The starting design is a 121-residue nanobody directed at a PHD-type domain-containing protein from butterflies (Papilionoidea). All structures and binding outcomes here are computed, not measured.

Target sequence, possibly one domain of the protein: MVKCINCPKHINKKNPGLQCSKCGKWLHASCASISIDQLTALSATEAVDWKCKACVGSQKPKRLSYIIPDPDEDDGKTSEAEGSITAASGRTMDNKMLQLVLQQLRTEIRNIIREELQQALKFYSDKIDEYSVKINNYETNVKTLEKQCIDLKNNLKILILNVVY

Starting nanobody: QVQLQESGGGLVQAGGSLRLSCAASGRSISTIRLGWYRQAPGKERELVATISSGGITNYADSVRGRFTIARDNAKNTVYLQMNSLNPEDTAVYYCNAEPDHPRIMLDLQYWGQGTQVTVSS

Numbering runs sequentially along each chain, not by an antibody scheme. The binder's CDR3 loop supplies most of the interface: Ile104 and Leu106 rest on a target helix, while Arg103 and Met105 form backbone hydrogen bonds with a target strand. CDR1 reaches the target around Ser43 and Glu46.

## Round 1

What does E98R/R103L, a pair of CDR3 substitutions, do to the starting design?

Predicted affinity falls sharply, and the pair is dropped. The binder's Glu98 forms a salt bridge with target Lys13, and its Arg103 lies against target Gln19. An arginine at 98 could repel that lysine, but the variant cannot be placed reliably, and neither substitution can be blamed alone.

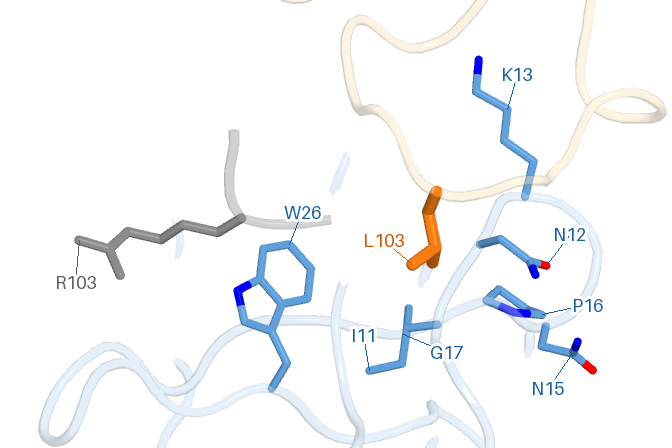
R103L overlaid on the earlier pose near target Lys13, Pro16 and Gly17, with the old side chain gray, the new one orange and target residues blue. The close-ups each come from a single predicted structure, whose polar contacts are dashed; the description keeps to bonds found in a majority of the models.

## Round 2

How does S30N/I104T, spanning CDR1 and CDR3, fare?

It brings a large fall in predicted affinity. Binder Ser30 originally hydrogen-bonds to target Glu46, and binder Ile104 nestles among target Leu39, Leu42, Ser43 and Val48. Smaller, polar threonine probably suits this largely hydrophobic patch poorly, though the new contacts are uncertain and S30N may contribute.

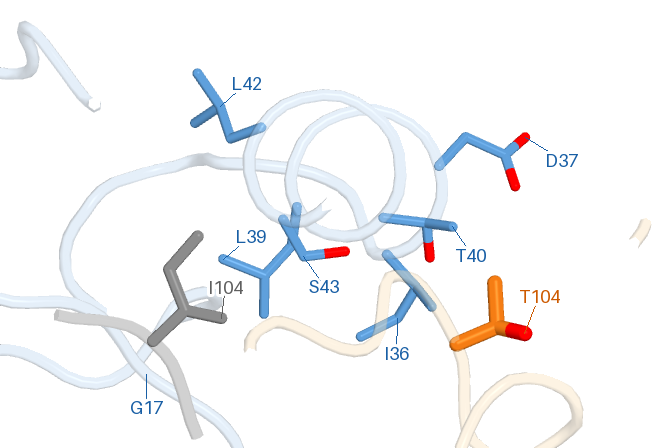
I104T overlaid on the earlier pose, beside target Leu39, Leu42 and Ser43.

## Round 3

What follows from S30R/R103N, which adds an arginine to CDR1 and removes one from CDR3?

Predicted affinity holds about level, so the starting design stays. Binder Arg30 only grazes target Glu46, losing serine's hydrogen bond. Binder Asn103 keeps the backbone bond to target Gln19 and trades packing for another hydrogen bond. The effects may be small, or may cancel.

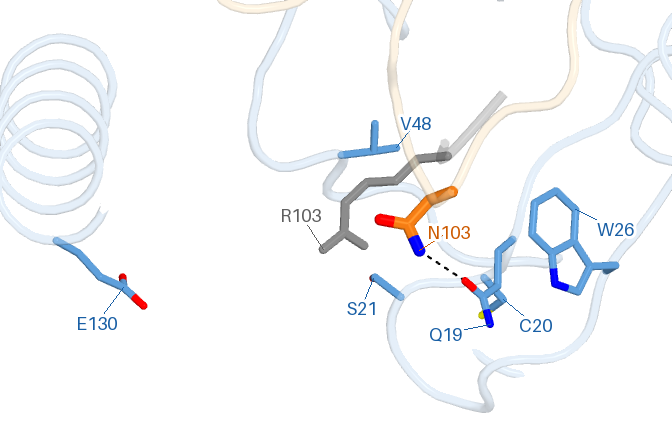
R103N with target Gln19, Cys20 and Ser21.

## Round 4

Suppose R27E/L108Y reverses a CDR1 charge and puts a ring in CDR3. What happens?

Predicted affinity falls. Binder Arg27 hydrogen-bonds to the backbone and side chain of target Ser43 and leans on target Ala44, while binder Leu108 just brushes target Thr40. Glutamate cannot donate hydrogen bonds as arginine does, a plausible cost, but with no dependable pose the tyrosine remains a suspect too.

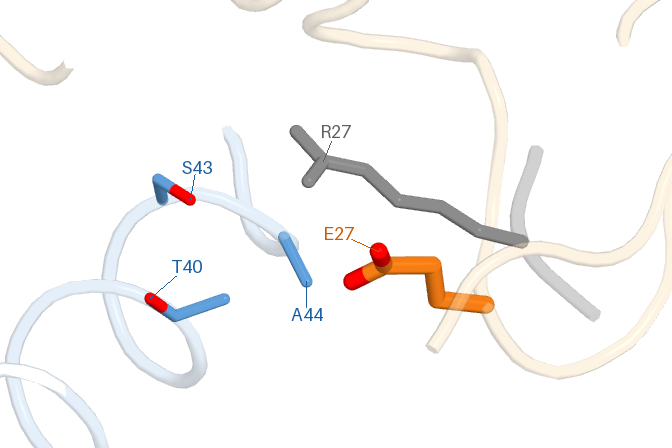
R27E with target Thr40, Ser43 and Ala44.

## Round 5

Does I104L, an exchange of isomers in CDR3, matter?

It does: predicted affinity falls. Isoleucine fits against target Leu39, Leu42, Ser43 and Val48, whereas the leucine variant's position is unresolved. Both side chains are hydrophobic and equal in size, so this patch appears sensitive to where the chain branches.

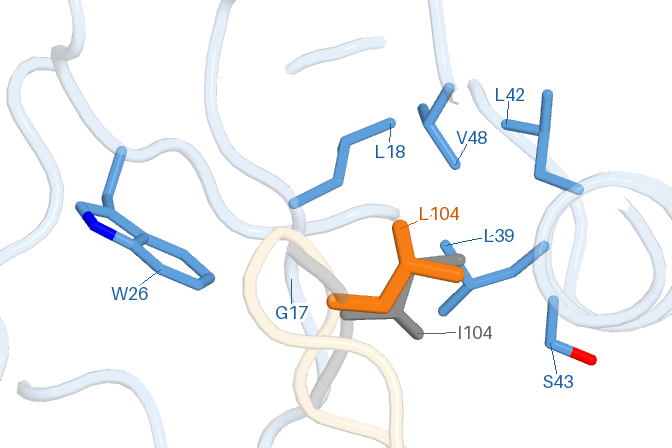
I104L among target Leu39, Leu42, Ser43 and Val48.

## Round 6

What is the effect of M105P in CDR3?

Predicted affinity falls steeply. Binder Met105 touches target Val2, Ile11, Asn12 and Trp26 and pairs its backbone with target Gly17. Proline lacks both methionine's reach and a backbone amide hydrogen, so it could disrupt the packing and the pairing, although no trustworthy pose confirms this.

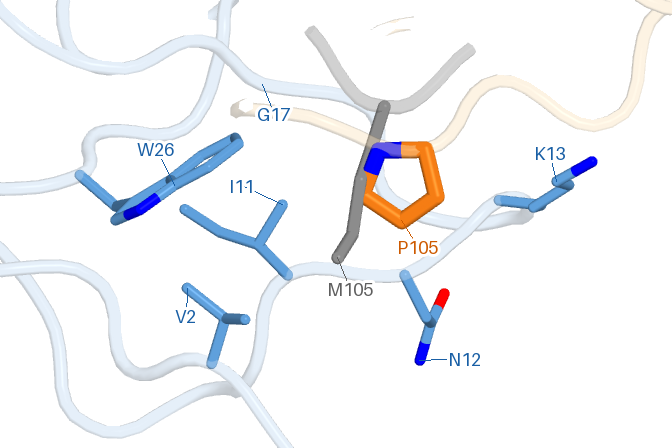
M105P overlaid on the earlier pose, near target Ile11, Gly17 and Trp26.

## Round 7

How does the design respond to R27P/L106P, in CDR1 and CDR3?

The fall in predicted affinity is large, and the starting design remains the best design so far. The pair removes the arginine that bonds to target Ser43 and the leucine that covers target Leu39 and Thr40. Prolines may also distort the loops, but the variant has no clear placement and the causes cannot be separated.

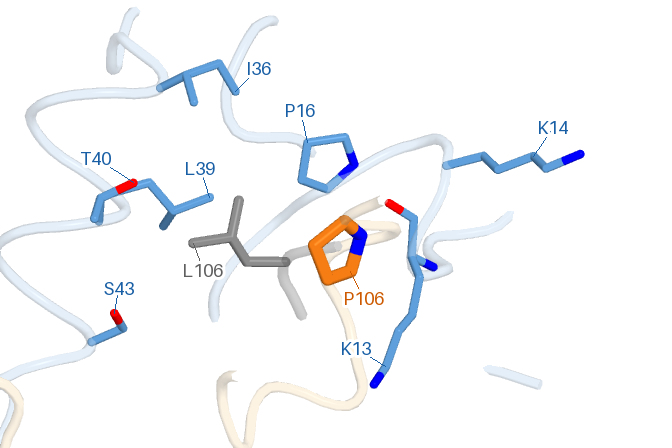
L106P overlaid on the earlier pose, near target Ile36, Leu39 and Thr40.

## Round 8

What about P99E, which brings an acid into CDR3?

Predicted affinity is little changed, and the substitution is not kept. Binder Pro99 scarcely reaches target Ser43, whereas glutamate hydrogen-bonds to it. Meanwhile binder Met105 loses contact with target Val2 and Trp26, which may offset the new bond.

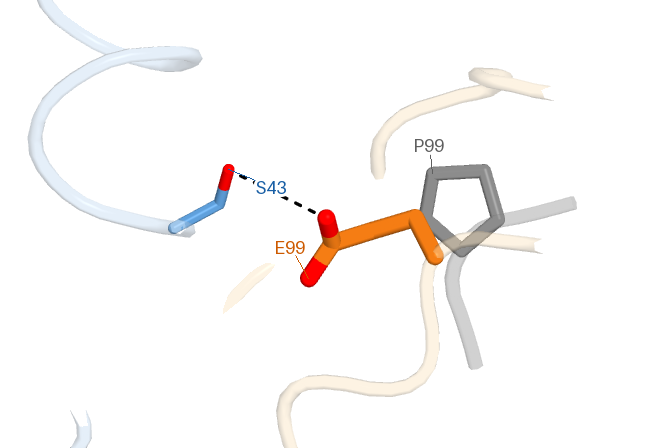
P99E beside target Ser43.

## Round 9

Where does D107N, which removes a CDR3 charge, leave the design?

Predicted affinity stays roughly where it was, and aspartate is retained. Binder Asn107 still rests against target Lys13 but lacks the earlier backbone hydrogen bond. The pose shifts, and binder Met105 parts from target Val2 and Trp26. The contacts do not explain why these losses cost so little.

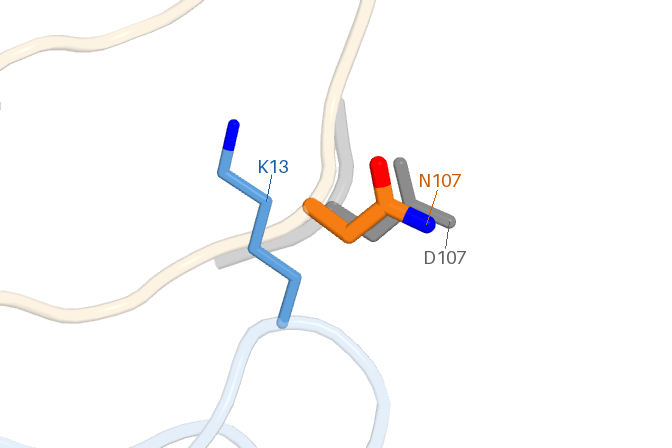
D107N beside target Lys13, with the old binder overlaid on the new pose.

## Round 10

What comes of I32L/M105I, hydrophobic exchanges in CDR1 and CDR3?

Predicted affinity rises, making this the best design so far. Binder Ile105 keeps methionine's contacts, including the backbone bond to target Gly17, and also touches target Lys13. A close approach of like charges, binder Arg33 and target Lys13, disappears. The stiffer isoleucine may fit better, but Leu32 could help by adjusting the binder's own structure, even though neither residue at 32 steadily touches the target. Both substitutions carry forward.

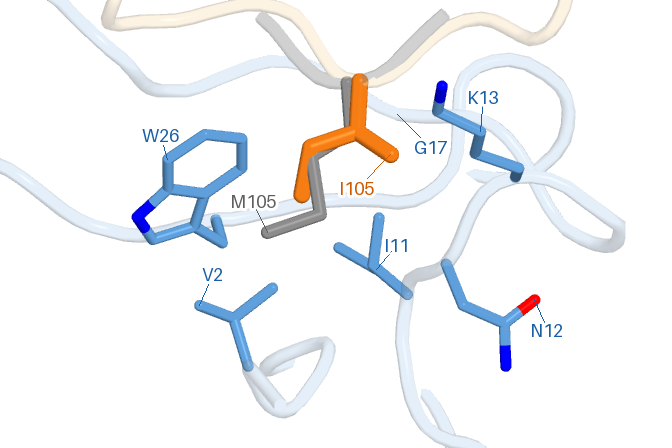
M105I with target Val2, Ile11, Asn12, Lys13, Gly17 and Trp26.

## Round 11

On this background, what does R27K/L108Y do in CDR1 and CDR3?

Predicted affinity falls a long way. Beforehand, binder Arg27 bonds to target Ser43 and binder Leu108 sits against target Thr40; afterward, the pose is uncertain. Lysine keeps the charge but lacks arginine's spread of hydrogen-bond donors. However, L108Y also appears in round 4, so its bulk could underlie both falls.

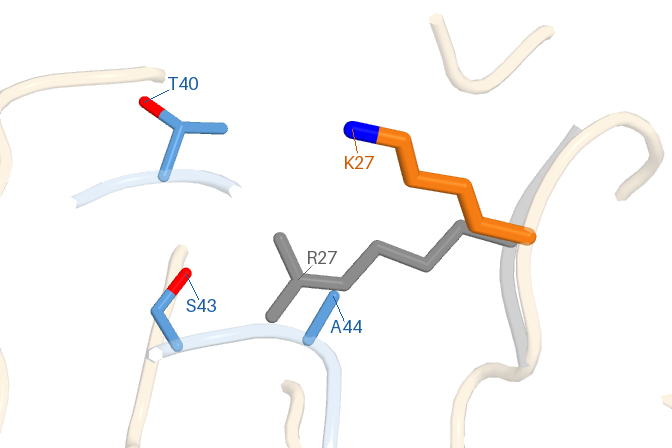
R27K overlaid on the earlier pose, near target Thr40, Ser43 and Ala44.

## Round 12

How does the CDR3 substitution R103N perform alone?

Predicted affinity falls, so arginine stays. Binder Arg103 here lies along target Gln19 and Ser21. Asparagine preserves the backbone bond and adds a hydrogen bond to target Gln19, but gives up that packing. In round 3 there was no packing against target Ser21 to lose, and S30R was present; either could account for the difference.

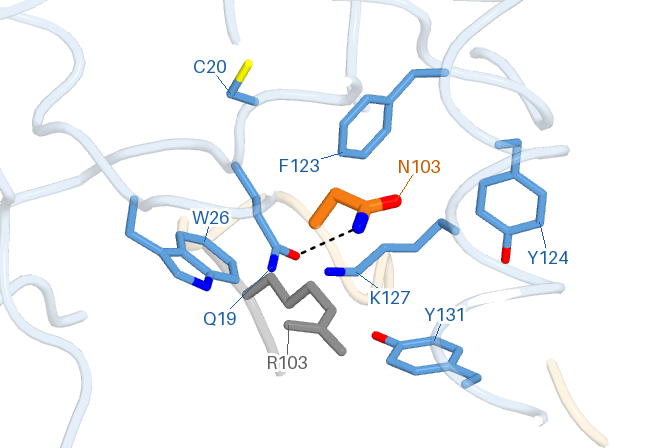
R103N with target Gln19, Cys20 and Trp26.

## Round 13

And how does the CDR1 substitution S30R perform alone?

There is no appreciable change in predicted affinity, and serine stays. In this design both side chains merely skim target Glu46, suggesting that binder position 30 contributes little. Binder His101 loses its contact with target Ser43 at no evident cost.

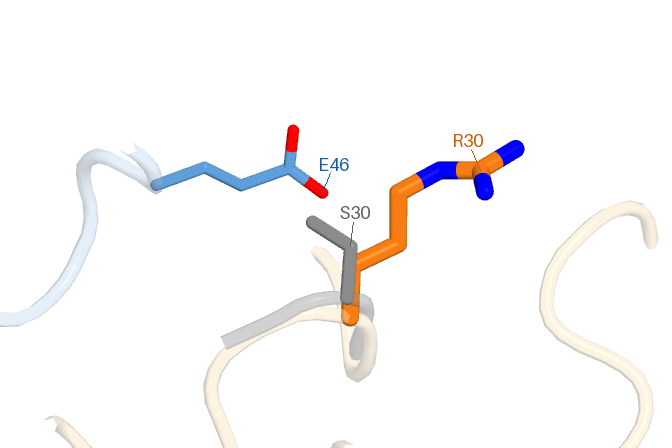
S30R beside target Glu46.

## Round 14

What happens with T31H/H101Q, polar exchanges in CDR1 and CDR3?

Predicted affinity falls heavily. Binder His31 still touches target Glu46 but loses threonine's hydrogen bond to the target Ser43 backbone and its contact with target Ala44. Binder Arg27 also loses a bond to that serine. Binder Gln101 keeps histidine's packing and adds bonds to the backbone of target Ser43 and Thr45. Disturbed CDR1 bonding may outweigh those gains, though neither substitution is tested alone.

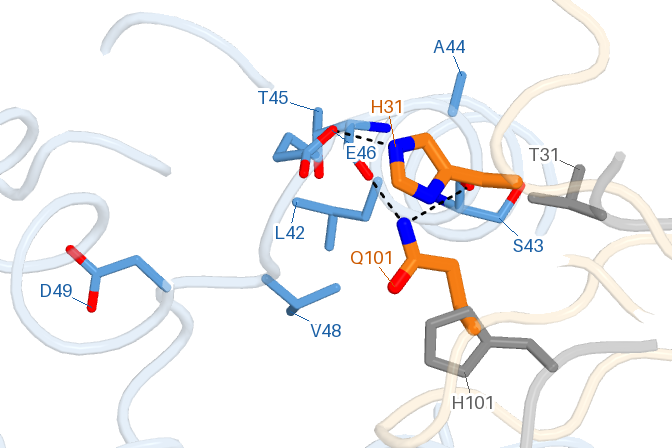
T31H/H101Q with target Ser43, Ala44, Thr45 and Glu46.

## Round 15

What does an aromatic side chain in CDR3, introduced by I105Y, do?

The result is a fall in predicted affinity. Binder Tyr105 retains contact with target Ile11, Asn12 and Trp26 and the bond to target Gly17, but loses target Val2 and Lys13. A rigid ring may conform to this surface less well than isoleucine.

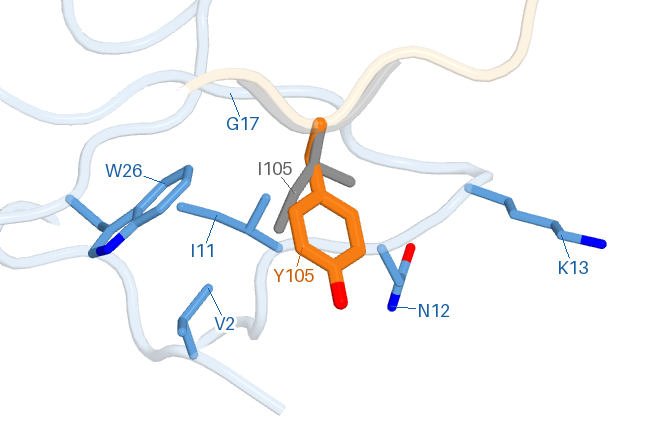
I105Y with target Val2, Ile11, Lys13 and Trp26.

## Round 16

How does P99L, in CDR3, compare with the best design so far?

Predicted affinity rises, and the substitution is kept. Binder Leu99 settles against target Ser43, which proline hardly reached. Binder Leu106 gains contact with target Pro16, while binder Arg103 leaves target Ser21. Since glutamate at 99 brought no gain on the earlier background, leucine's packing may matter more than simply removing proline.

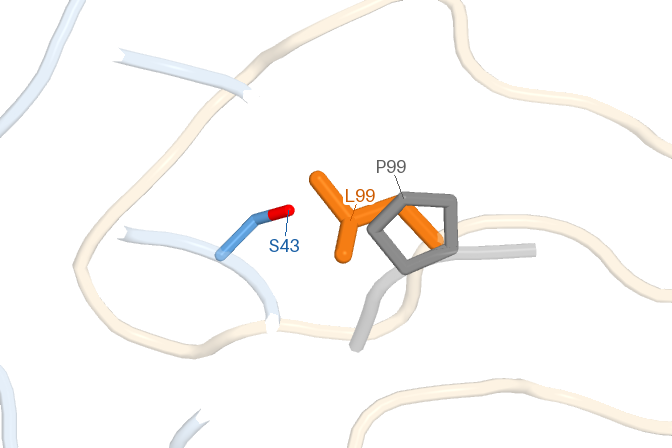
P99L beside target Ser43.

## Round 17

What results from S28R/I105R, which adds arginines to CDR1 and CDR3?

Predicted affinity is essentially steady, and the pair is not adopted. Binder residue 28 only brushes target Ala44 either way. Binder Arg105 loses target Val2 but keeps target Ile11, Asn12 and Trp26 and the backbone bond to target Gly17. Its flexible hydrocarbon stem may stand in for a hydrophobic residue, although S28R could mask a cost.

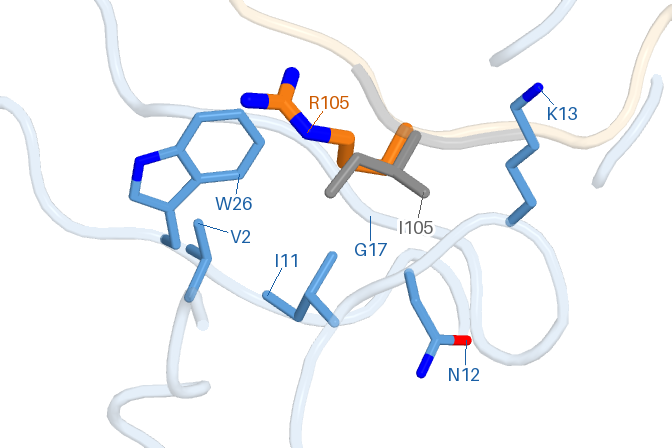
I105R near target Val2, Ile11, Asn12 and Trp26, with the old binder overlaid on the new pose.

## What the predictions favor

The best design overall is I32L/P99L/M105I. Its predicted affinity is far above the starting design's, and its interface is modelled with moderate confidence.

Final nanobody: QVQLQESGGGLVQAGGSLRLSCAASGRSISTLRLGWYRQAPGKERELVATISSGGITNYADSVRGRFTIARDNAKNTVYLQMNSLNPEDTAVYYCNAELDHPRIILDLQYWGQGTQVTVSS

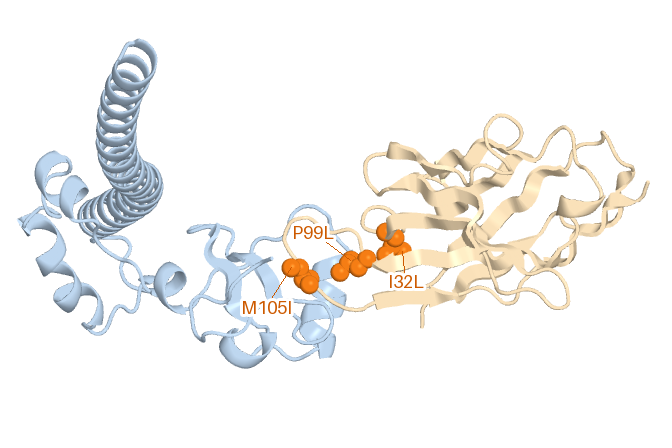
The final complex, with the target pale blue, the binder pale orange and the I32L/P99L/M105I side chains as orange spheres.

The predictions favor a CDR3 that combines aliphatic packing with backbone bonds to target Gly17 and Gln19. On the binder, that means leucine at 99, the long arginine at 103, isoleucine at 104 and leucine at 106. Isoleucine at 105 does best, in company with Leu32, though flexible methionine or arginine also seems to fit. Around this core, the favored design keeps binder Arg27 and Thr31 as hydrogen-bond donors to target Ser43, and acidic binder Glu98 opposite target Lys13. Binder positions 30 and 107 tolerate the single substitutions tried.

The clearest things to avoid in the binder are proline or tyrosine at 105, leucine at 104 and, on the improved background, asparagine at 103. Paired substitutions also argue, less directly, against a positive charge at 98, a polar residue at 104, proline at 106, tyrosine at 108, and replacing Arg27 or Thr31.